# Designing a Minibinder for a DUF4242 Protein

The target, a DUF4242 domain-containing protein from Cyanobacteriota: MSLAIVETLADSPLTPESPTDTNLRVLACLAERNVTWRYSLLSRDRLRAICTFDAPDIESVRESYRKGGGIFSRIWAGELIQPQDIQPRRNPSMLKVIESTYPPFEQEEWNKISSRTLSCYAHRGIEWVRSYLSLDRTRVICELNAPDTQSIREAQHQAGVSFDRVWSATIVKP

The starting binder, 69 residues long: DRDRILSTLAFDLADPSRFDAREARRLLRAEYPDARLIRAAPQAAIFRLGRGTFFAFPYRGRLYFVLAQ

Folding the sequences together gives this model.
């Protein structure tokens, strides 16, 4: 089984509580291909979602979205990265997502950037919950507990680490 | 071409934390007695009904059955 990430930017607000025919069609295609939905992160304006799955392979997920007519901007196989000691639990009132795209990093450079970033987070009360890293090491999605998105932007600027965007999230479970 | 949805059934789950293919089979066969289970997975089941296929899966505390061509 592989970890799969689907990023979606919707034309109109997503409504997970009232699934559309398209949503149901994609879910059925996923079920047909033995893909299990783990959970999703939904932006407060409901236009962005990060969906996580356990899948036999990434092509099972791609085909499910294509055949079901699902909306997506990116589909990739990933690796879960977590704090080594105690992983903070998600705090619903503080949950944030940061998206980043990079050239492939050497491991040493990644370690330096990560250490610097986490130090800047700690000074601002930002807790790292978990990250998803694409297998080609070019795309990172991080879950953070933070008081606001501005504190995350300030930490990134201080660390000298670029990012695409940061947003407040809610969890959508199966 | 993508499959078309021909019918959708939904049931509240007695235990929202559990999916049970045997219970799904029982529920579906109450409406469609000729439905046959052709695959069971931890979070899904697939049934054959004539030339059609029902896909059963849990979603947010409900059990959905989606009939596709």
């Amino acid at each position: 089984m592989s970890l799969a990430i689907v990023e979606t930017l919707a034309d109109s607000p997503l409504t997970p509580e009232s699934p559309t025919d398209t949503n149901l069609r994609v879910l059925a295609c996923l079920a047909e291909r033995n893909v299990t939905w783990r959970y999703s992160l939904l932006s407060r304006d409901r236009l962005r979602a990060i969906c996580t799955f356990d899948a036999p392979d990434i092509e099972s997920v791609r085909e499910s979205y294509r055949k079901g007519g699902g909306i997506f901007s990116r589909i990739w196989a990933g690796e879960l990265i977590q704090p080594q000691d105690i992983q903070p639990r998600r705090n619903p009132s503080m949950l944030k997502v940061i998206e980043s795209t990079y050239p492939p990093f050497e491991q040493e450079e990644w370690n330096k950037i990560s250490s610097r970033t986490l130090s800047c987070y700690a000074h601002r009360g930002i807790e790292w919950v978990r990250s998803y890293l694409s297998l080609d090491r070019t795309r990172v999605i991080c879950e953070l507990n933070a008081p606001d998105t501005q504190s995350i932007r300030e930490a990134q600027h201080q660390a000298g680490v670029s990012f695409d965007r940061v947003w407040s999230a809610t969890i959508v479970k199966p | 071409d993508r499959d078309r949805i021909l019918s959708t059934l939904a049931f509240d789950l007695a235990d929202p934390s559990r999916f049970d293919a045997r219970e799904a089979r029982r529920l579906l066969r109450a409406e469609y007695p000729d439905a046959r289970l052709i695959r069971a997975a931890p979070q899904a089941a697939i049934f054959r009904l004539g030339r059609g296929t029902f896909f059963a899966f849990p979603y947010r505390g409900r059990l959905y059955f989606v009939l596709a061509q």

The site centres on a target helix with nonpolar L24, L27 and A28 among charged D21, R25 and E32. The binder's strands cover it with I5, F55, F57 and Y64, while its loops reach target K67 through D3, and target P16 and V172 through R60.

All structures and outcomes here are computed, and none has experimental confirmation. Each mutant is made from the best design so far, called the parent, and compared with it.

## The central helix and its charged border

Predicted binding is reduced after D to E at position 3 and F to W at position 57. In the parent, D3 forms a salt bridge with target K67, and F57 lies against target L24, L27 and A28. The mutant cannot be placed reliably on the target, so contacts cannot tell us which larger side chain is responsible.

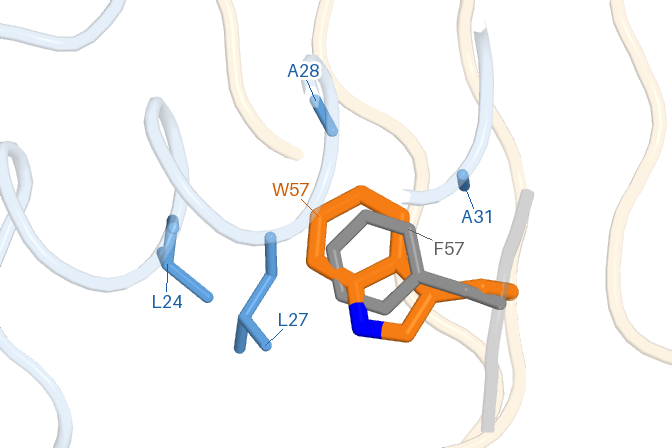
F to W at position 57 beside target L24, L27, A28 and A31, with the old side chain gray, the new one orange and target residues blue. Each close-up shows one of several predicted models, with close polar atoms joined by dashes; only those that persist from model to model count as bonds in the text.

With A to L at position 68, affinity is expected to increase greatly. Alanine makes no lasting target contact from this strand, whereas leucine reaches target A28, probably burying more nonpolar surface. Binder D3 also gains a backbone-to-backbone hydrogen bond with target K67. This mutant becomes the parent.

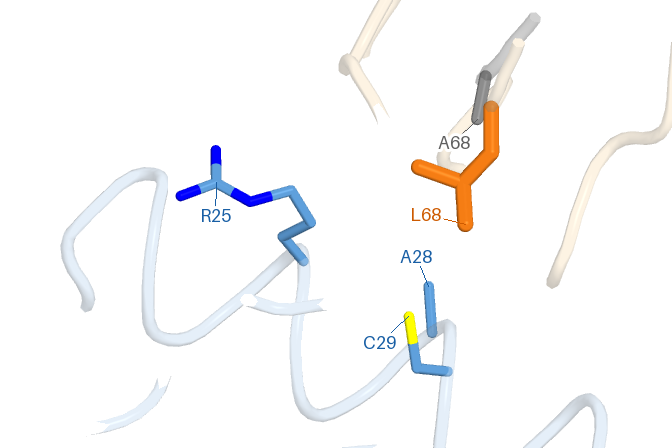
A to L at position 68, with target R25, A28 and C29.

For R to D at position 51 with L to R at position 68, the predicted outcome is a large loss of affinity. Position 51 stays off the target, so suspicion falls on 68. Arginine trades packing on target A28 for a salt bridge with target E32, but also approaches target R33, which may repel it. We keep L68.

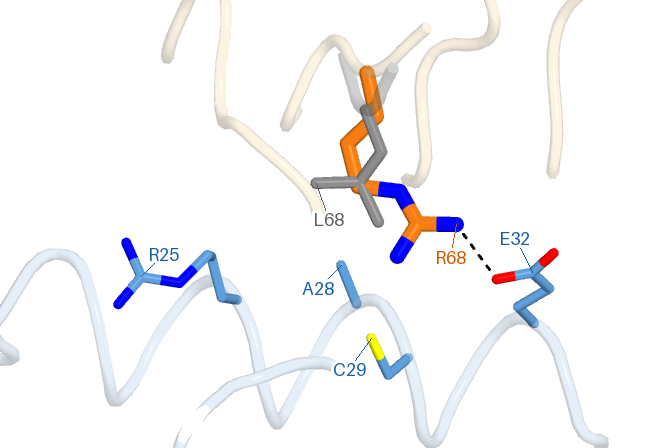
L to R at position 68, with target R25, A28, C29 and E32.

The mutant with R to E at position 2 and I to L at position 5 has lower computed affinity. Glutamate turns a like-charge pairing with target R25 into a salt bridge, and leucine keeps isoleucine's contacts with target D21 and R25. Binder R60 and L68 also shift partners, but nothing here clearly explains the loss. A new salt bridge does not guarantee a better design.

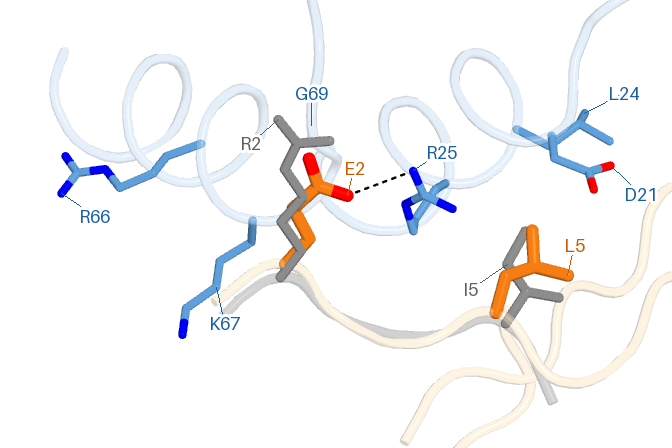
R to E at position 2 and I to L at position 5, near target D21, R25 and G69.

## The loops and their neighbouring strands

The predicted effect of D to E at position 1 and R to K at position 60 is weaker binding. Position 1 only grazes the target in either form. Lysine gives up arginine's packing on target P16 and V172 for a hydrogen bond to the backbone of target K173. We cannot separate the two mutations' effects.

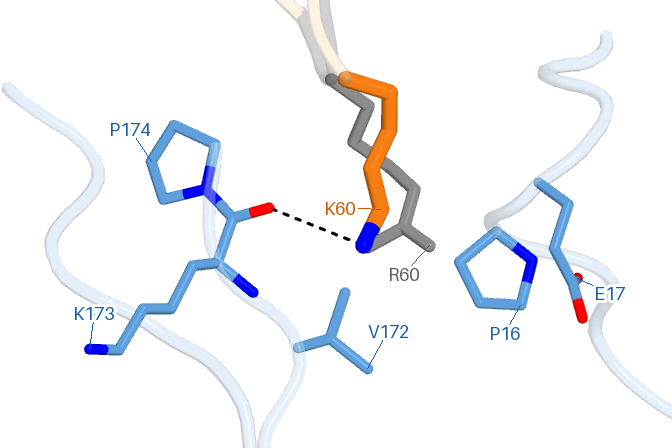
R to K at position 60, near target P16, V172 and K173.

We change R to T at position 2, and modelled affinity holds about steady. Threonine removes the positive charge near target R25 and rests against target K67 and G69. The apparent repulsion may therefore cost little, and the parent keeps R2.

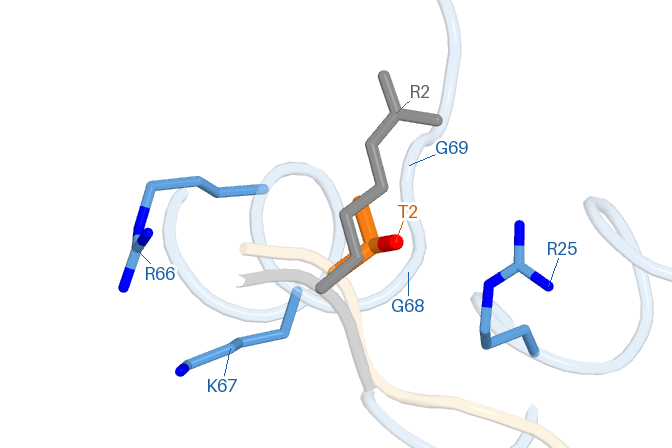
R to T at position 2, near target R25, K67 and G69.

Predicted binding is sharply reduced after D to K at position 3 and I to R at position 5. Lysine loses aspartate's contacts with target K67 and sits near target R25, while arginine abandons isoleucine's packing on target D21 and R25. Lost packing and added positive charge beside a basic patch are both plausible causes.

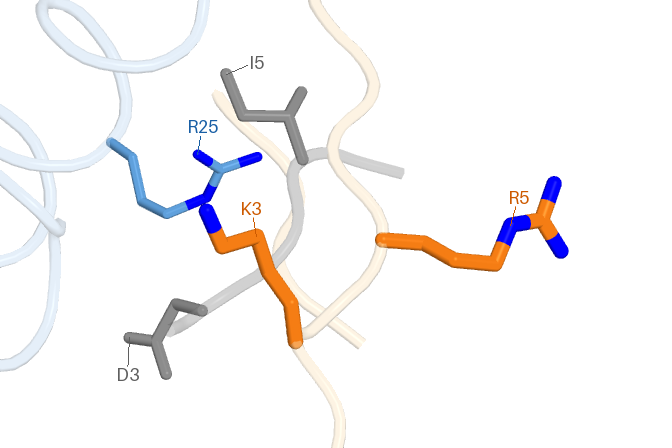
D to K at position 3 and I to R at position 5 near target R25, with the old binder laid onto the new pose.

With R to D at position 2 and I to Y at position 46, affinity is expected to fall steeply. The parent's I46 only brushes target A31 and E32. Tyrosine may fit poorly there, or an acid may be unwelcome at position 2, but the mutant has no trustworthy bound arrangement in which to check.

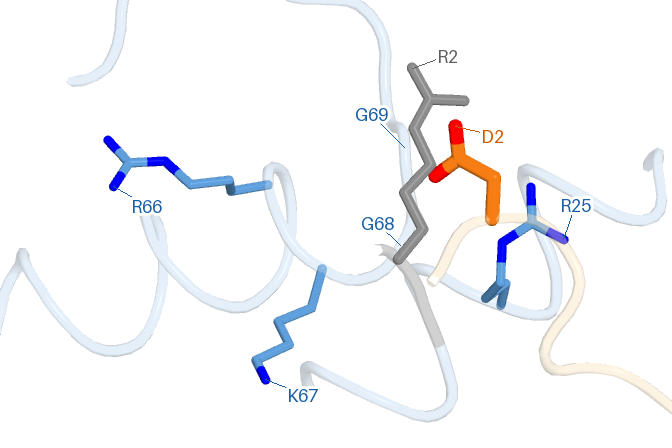
R to D at position 2, near target R25, R66 and K67.

For F to V at position 55 with R to Q at position 60, the prediction is a gain of affinity. Valine keeps contact with target A28 but leaves target E32, perhaps sparing that charge a nonpolar neighbour. Glutamine exchanges packing on target P16 and V172 for a hydrogen bond to the target's K173 backbone. Lysine makes the same exchange in a losing mutant, so that bond alone is an incomplete explanation. Both mutations enter the parent.

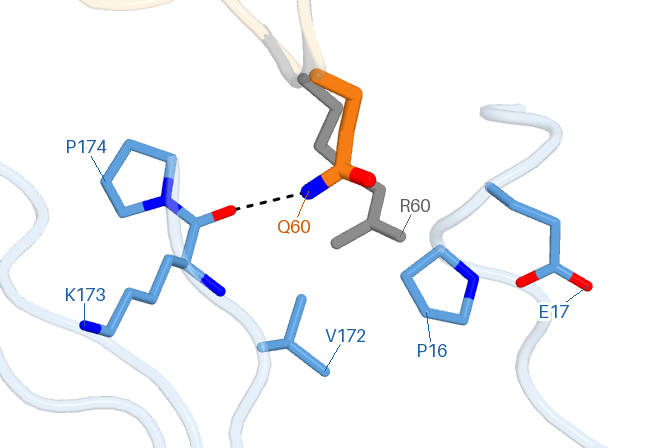
R to Q at position 60, near target P16, V172 and K173.

## The strands over target L24 and A28

The mutant with Q to W at position 60 and V to Y at position 66 has much lower computed affinity. Tryptophan loses the bond to target K173 and lies against target P16, E17 and V172. Where valine touches only target A28, tyrosine also reaches target L24 and hydrogen-bonds to target D21 and R25. Meanwhile, binder D3 loses its backbone bond to target K67, suggesting that the added bulk disturbs how the binder sits.

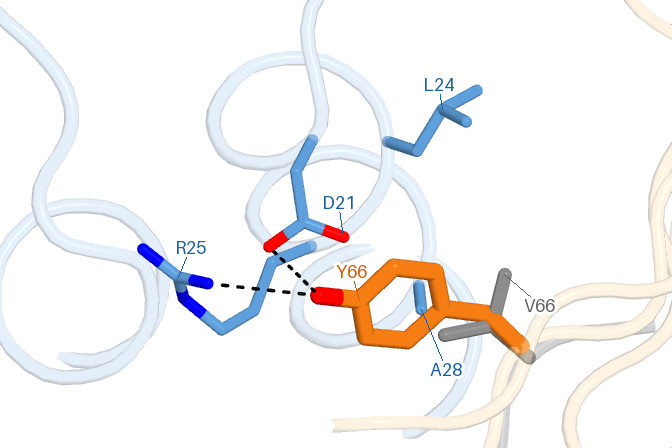
V to Y at position 66, with target D21, L24, R25 and A28.

The expected effect of F to Y at position 57 is binding that is neither clearly stronger nor weaker. The ring stays on target L27 and A28, while packing on target L24 gives way to a hydrogen bond with its backbone. That bond may just repay the cost of taking a hydroxyl out of water. F57 stays.

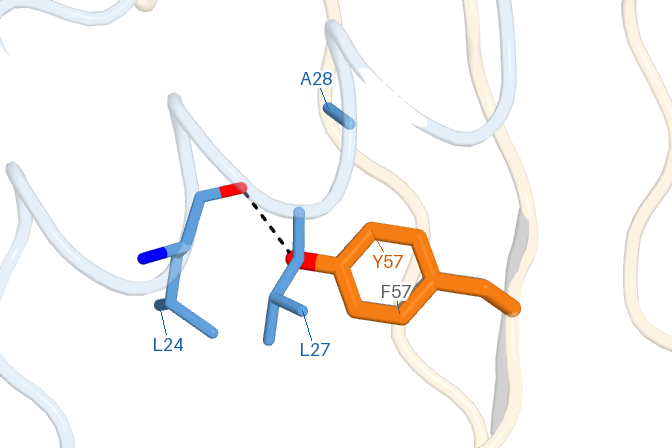
F to Y at position 57, with target L24, L27 and A28.

We change S to A at position 7 and T to I at position 8, and predicted affinity rises. Neither residue at 7 holds a target contact. At 8, threonine only skims target L24, whereas isoleucine packs against it, and binder L68 moves from target A28 to R25. The nonpolar match at 8 is the likelier cause, although it is not tested alone. Both mutations are carried forward.

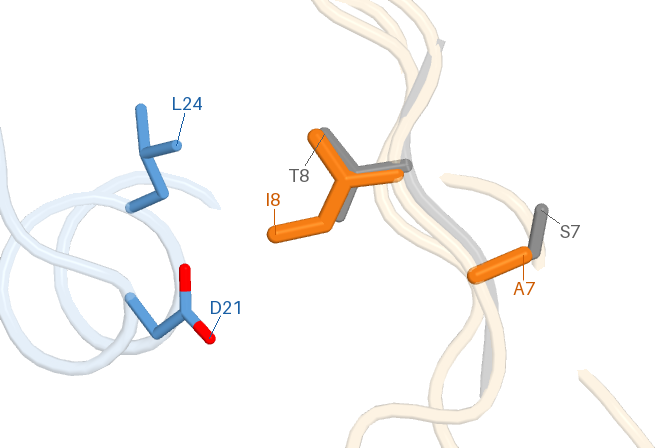
S to A at position 7 and T to I at position 8, with target D21 and L24.

## The outer surface and the rim

Predicted binding is essentially unchanged after S to N at position 17 and R to Q at position 29. These binder positions, in a loop and a helix, engage the target neither before nor after, which fits the result. The parent stands.

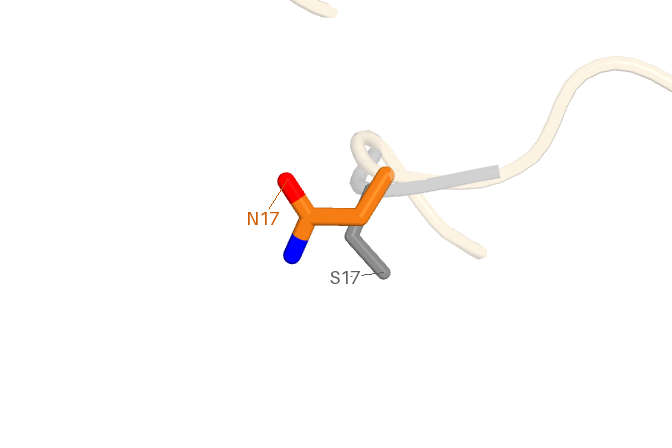
S to N at position 17, with no target residue close enough to draw.

With D to G at position 3 and Q to R at position 60, affinity is expected to decrease greatly. Arginine preserves the hydrogen bond to target K173, but glycine loses both the packing and the backbone bond with target K67. Binder R2 and L68 lose contacts too. A reasonable inference is that flexible glycine loosens the binder's N-terminal loop.

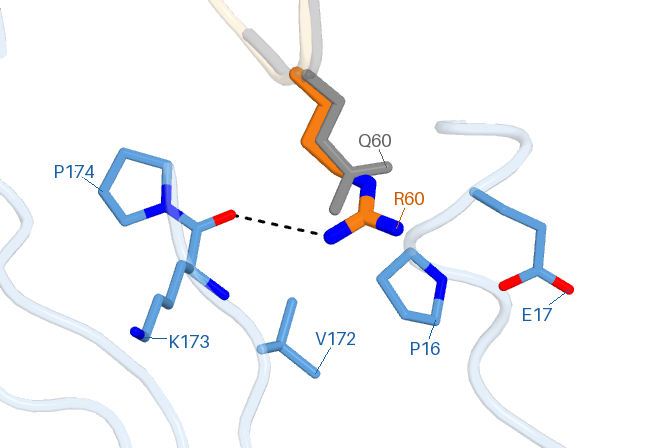
Q to R at position 60, near target V172, K173 and P174.

For I to Q at position 5 with Q to F at position 60, the predicted outcome is a loss of affinity. Glutamine at 5, like arginine earlier, fails to keep the packing on target D21 and R25. Phenylalanine covers target P16, E17 and V172, but its ring cannot supply the hydrogen bond to target K173. Either loss could matter.

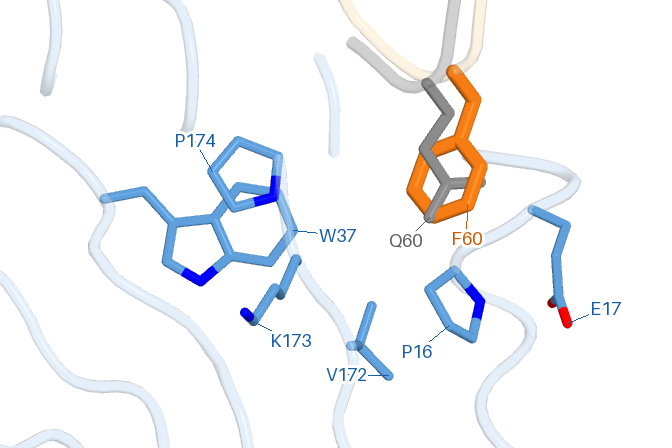
Q to F at position 60, near target P16, E17, V172 and K173.

The mutant with R to M at position 2 roughly maintains its computed affinity. Like threonine, methionine removes the charge near target R25 and touches target K67 and G69. The position seems to tolerate quite different neutral side chains, and R2 remains.

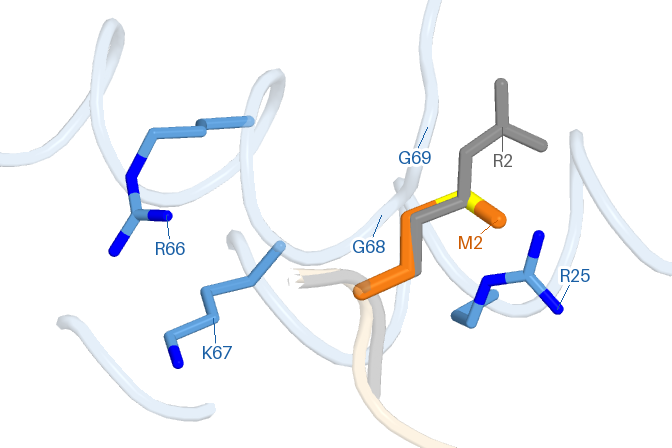
R to M at position 2, near target R25, K67 and G69.

The modelled effect of Q to M at position 60 and L to H at position 68 is weaker binding. Methionine swaps the bond to target K173 for contact with target P16 and E17. Histidine swaps packing on target R25 for a hydrogen bond to target E32. As with arginine at 68, a polar link may be a poor substitute for leucine's packing, though neither mutation is tested alone.

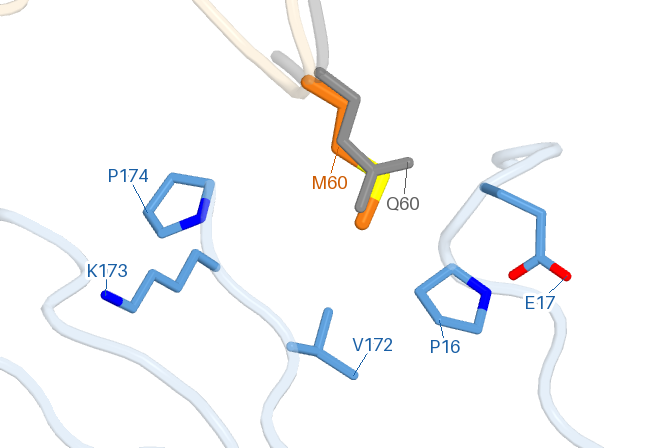
Q to M at position 60, near target P16, E17 and K173.

## The whole interface

The best design overall: DRDRILAILAFDLADPSRFDAREARRLLRAEYPDARLIRAAPQAAIFRLGRGTFVAFPYQGRLYFVLLQ

It carries S to A at position 7, T to I at position 8, F to V at position 55, R to Q at position 60 and A to L at position 68. Its interface is modelled with confidence, and it is predicted to bind far better than the starting design.

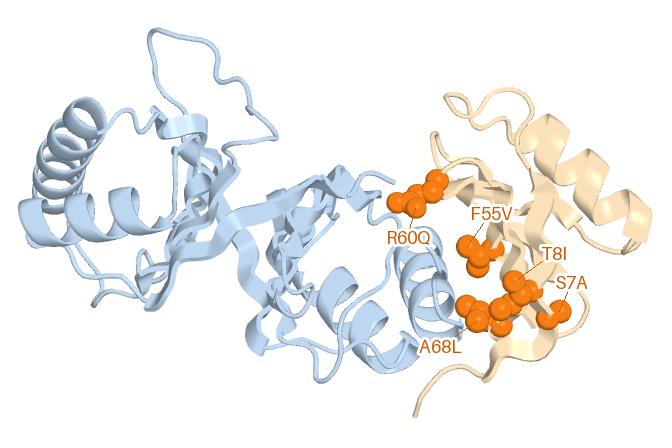
The final complex, with the target pale blue, the binder pale orange and side chains that differ from the start as orange spheres.

The predictions favor a nonpolar binder face over target L24, L27 and A28, built from medium-sized I8, V55 and V66 and aromatic F57, Y59 and Y64. Tyrosine serves about equally at 57. They also favor aliphatic I5 and L68 beside target R25, with L68 the only gain traced to a single mutation.

At the rim, the favored design keeps binder D3 against target K67 and Q60 bonded to the backbone of target K173. Binder R39 hydrogen-bonds to target E32 and N34, although it, Y59 and Y64 are never varied. Position 2 accepts threonine or methionine.

The evidence on what to avoid comes from paired mutations and is less certain. The predictions disfavor replacing D3, polar residues at 5 or 68, large nonpolar residues at 60, and bigger rings at 46, 57 or 66. They generally favor preserving close nonpolar packing over trading it for a salt bridge or hydrogen bond.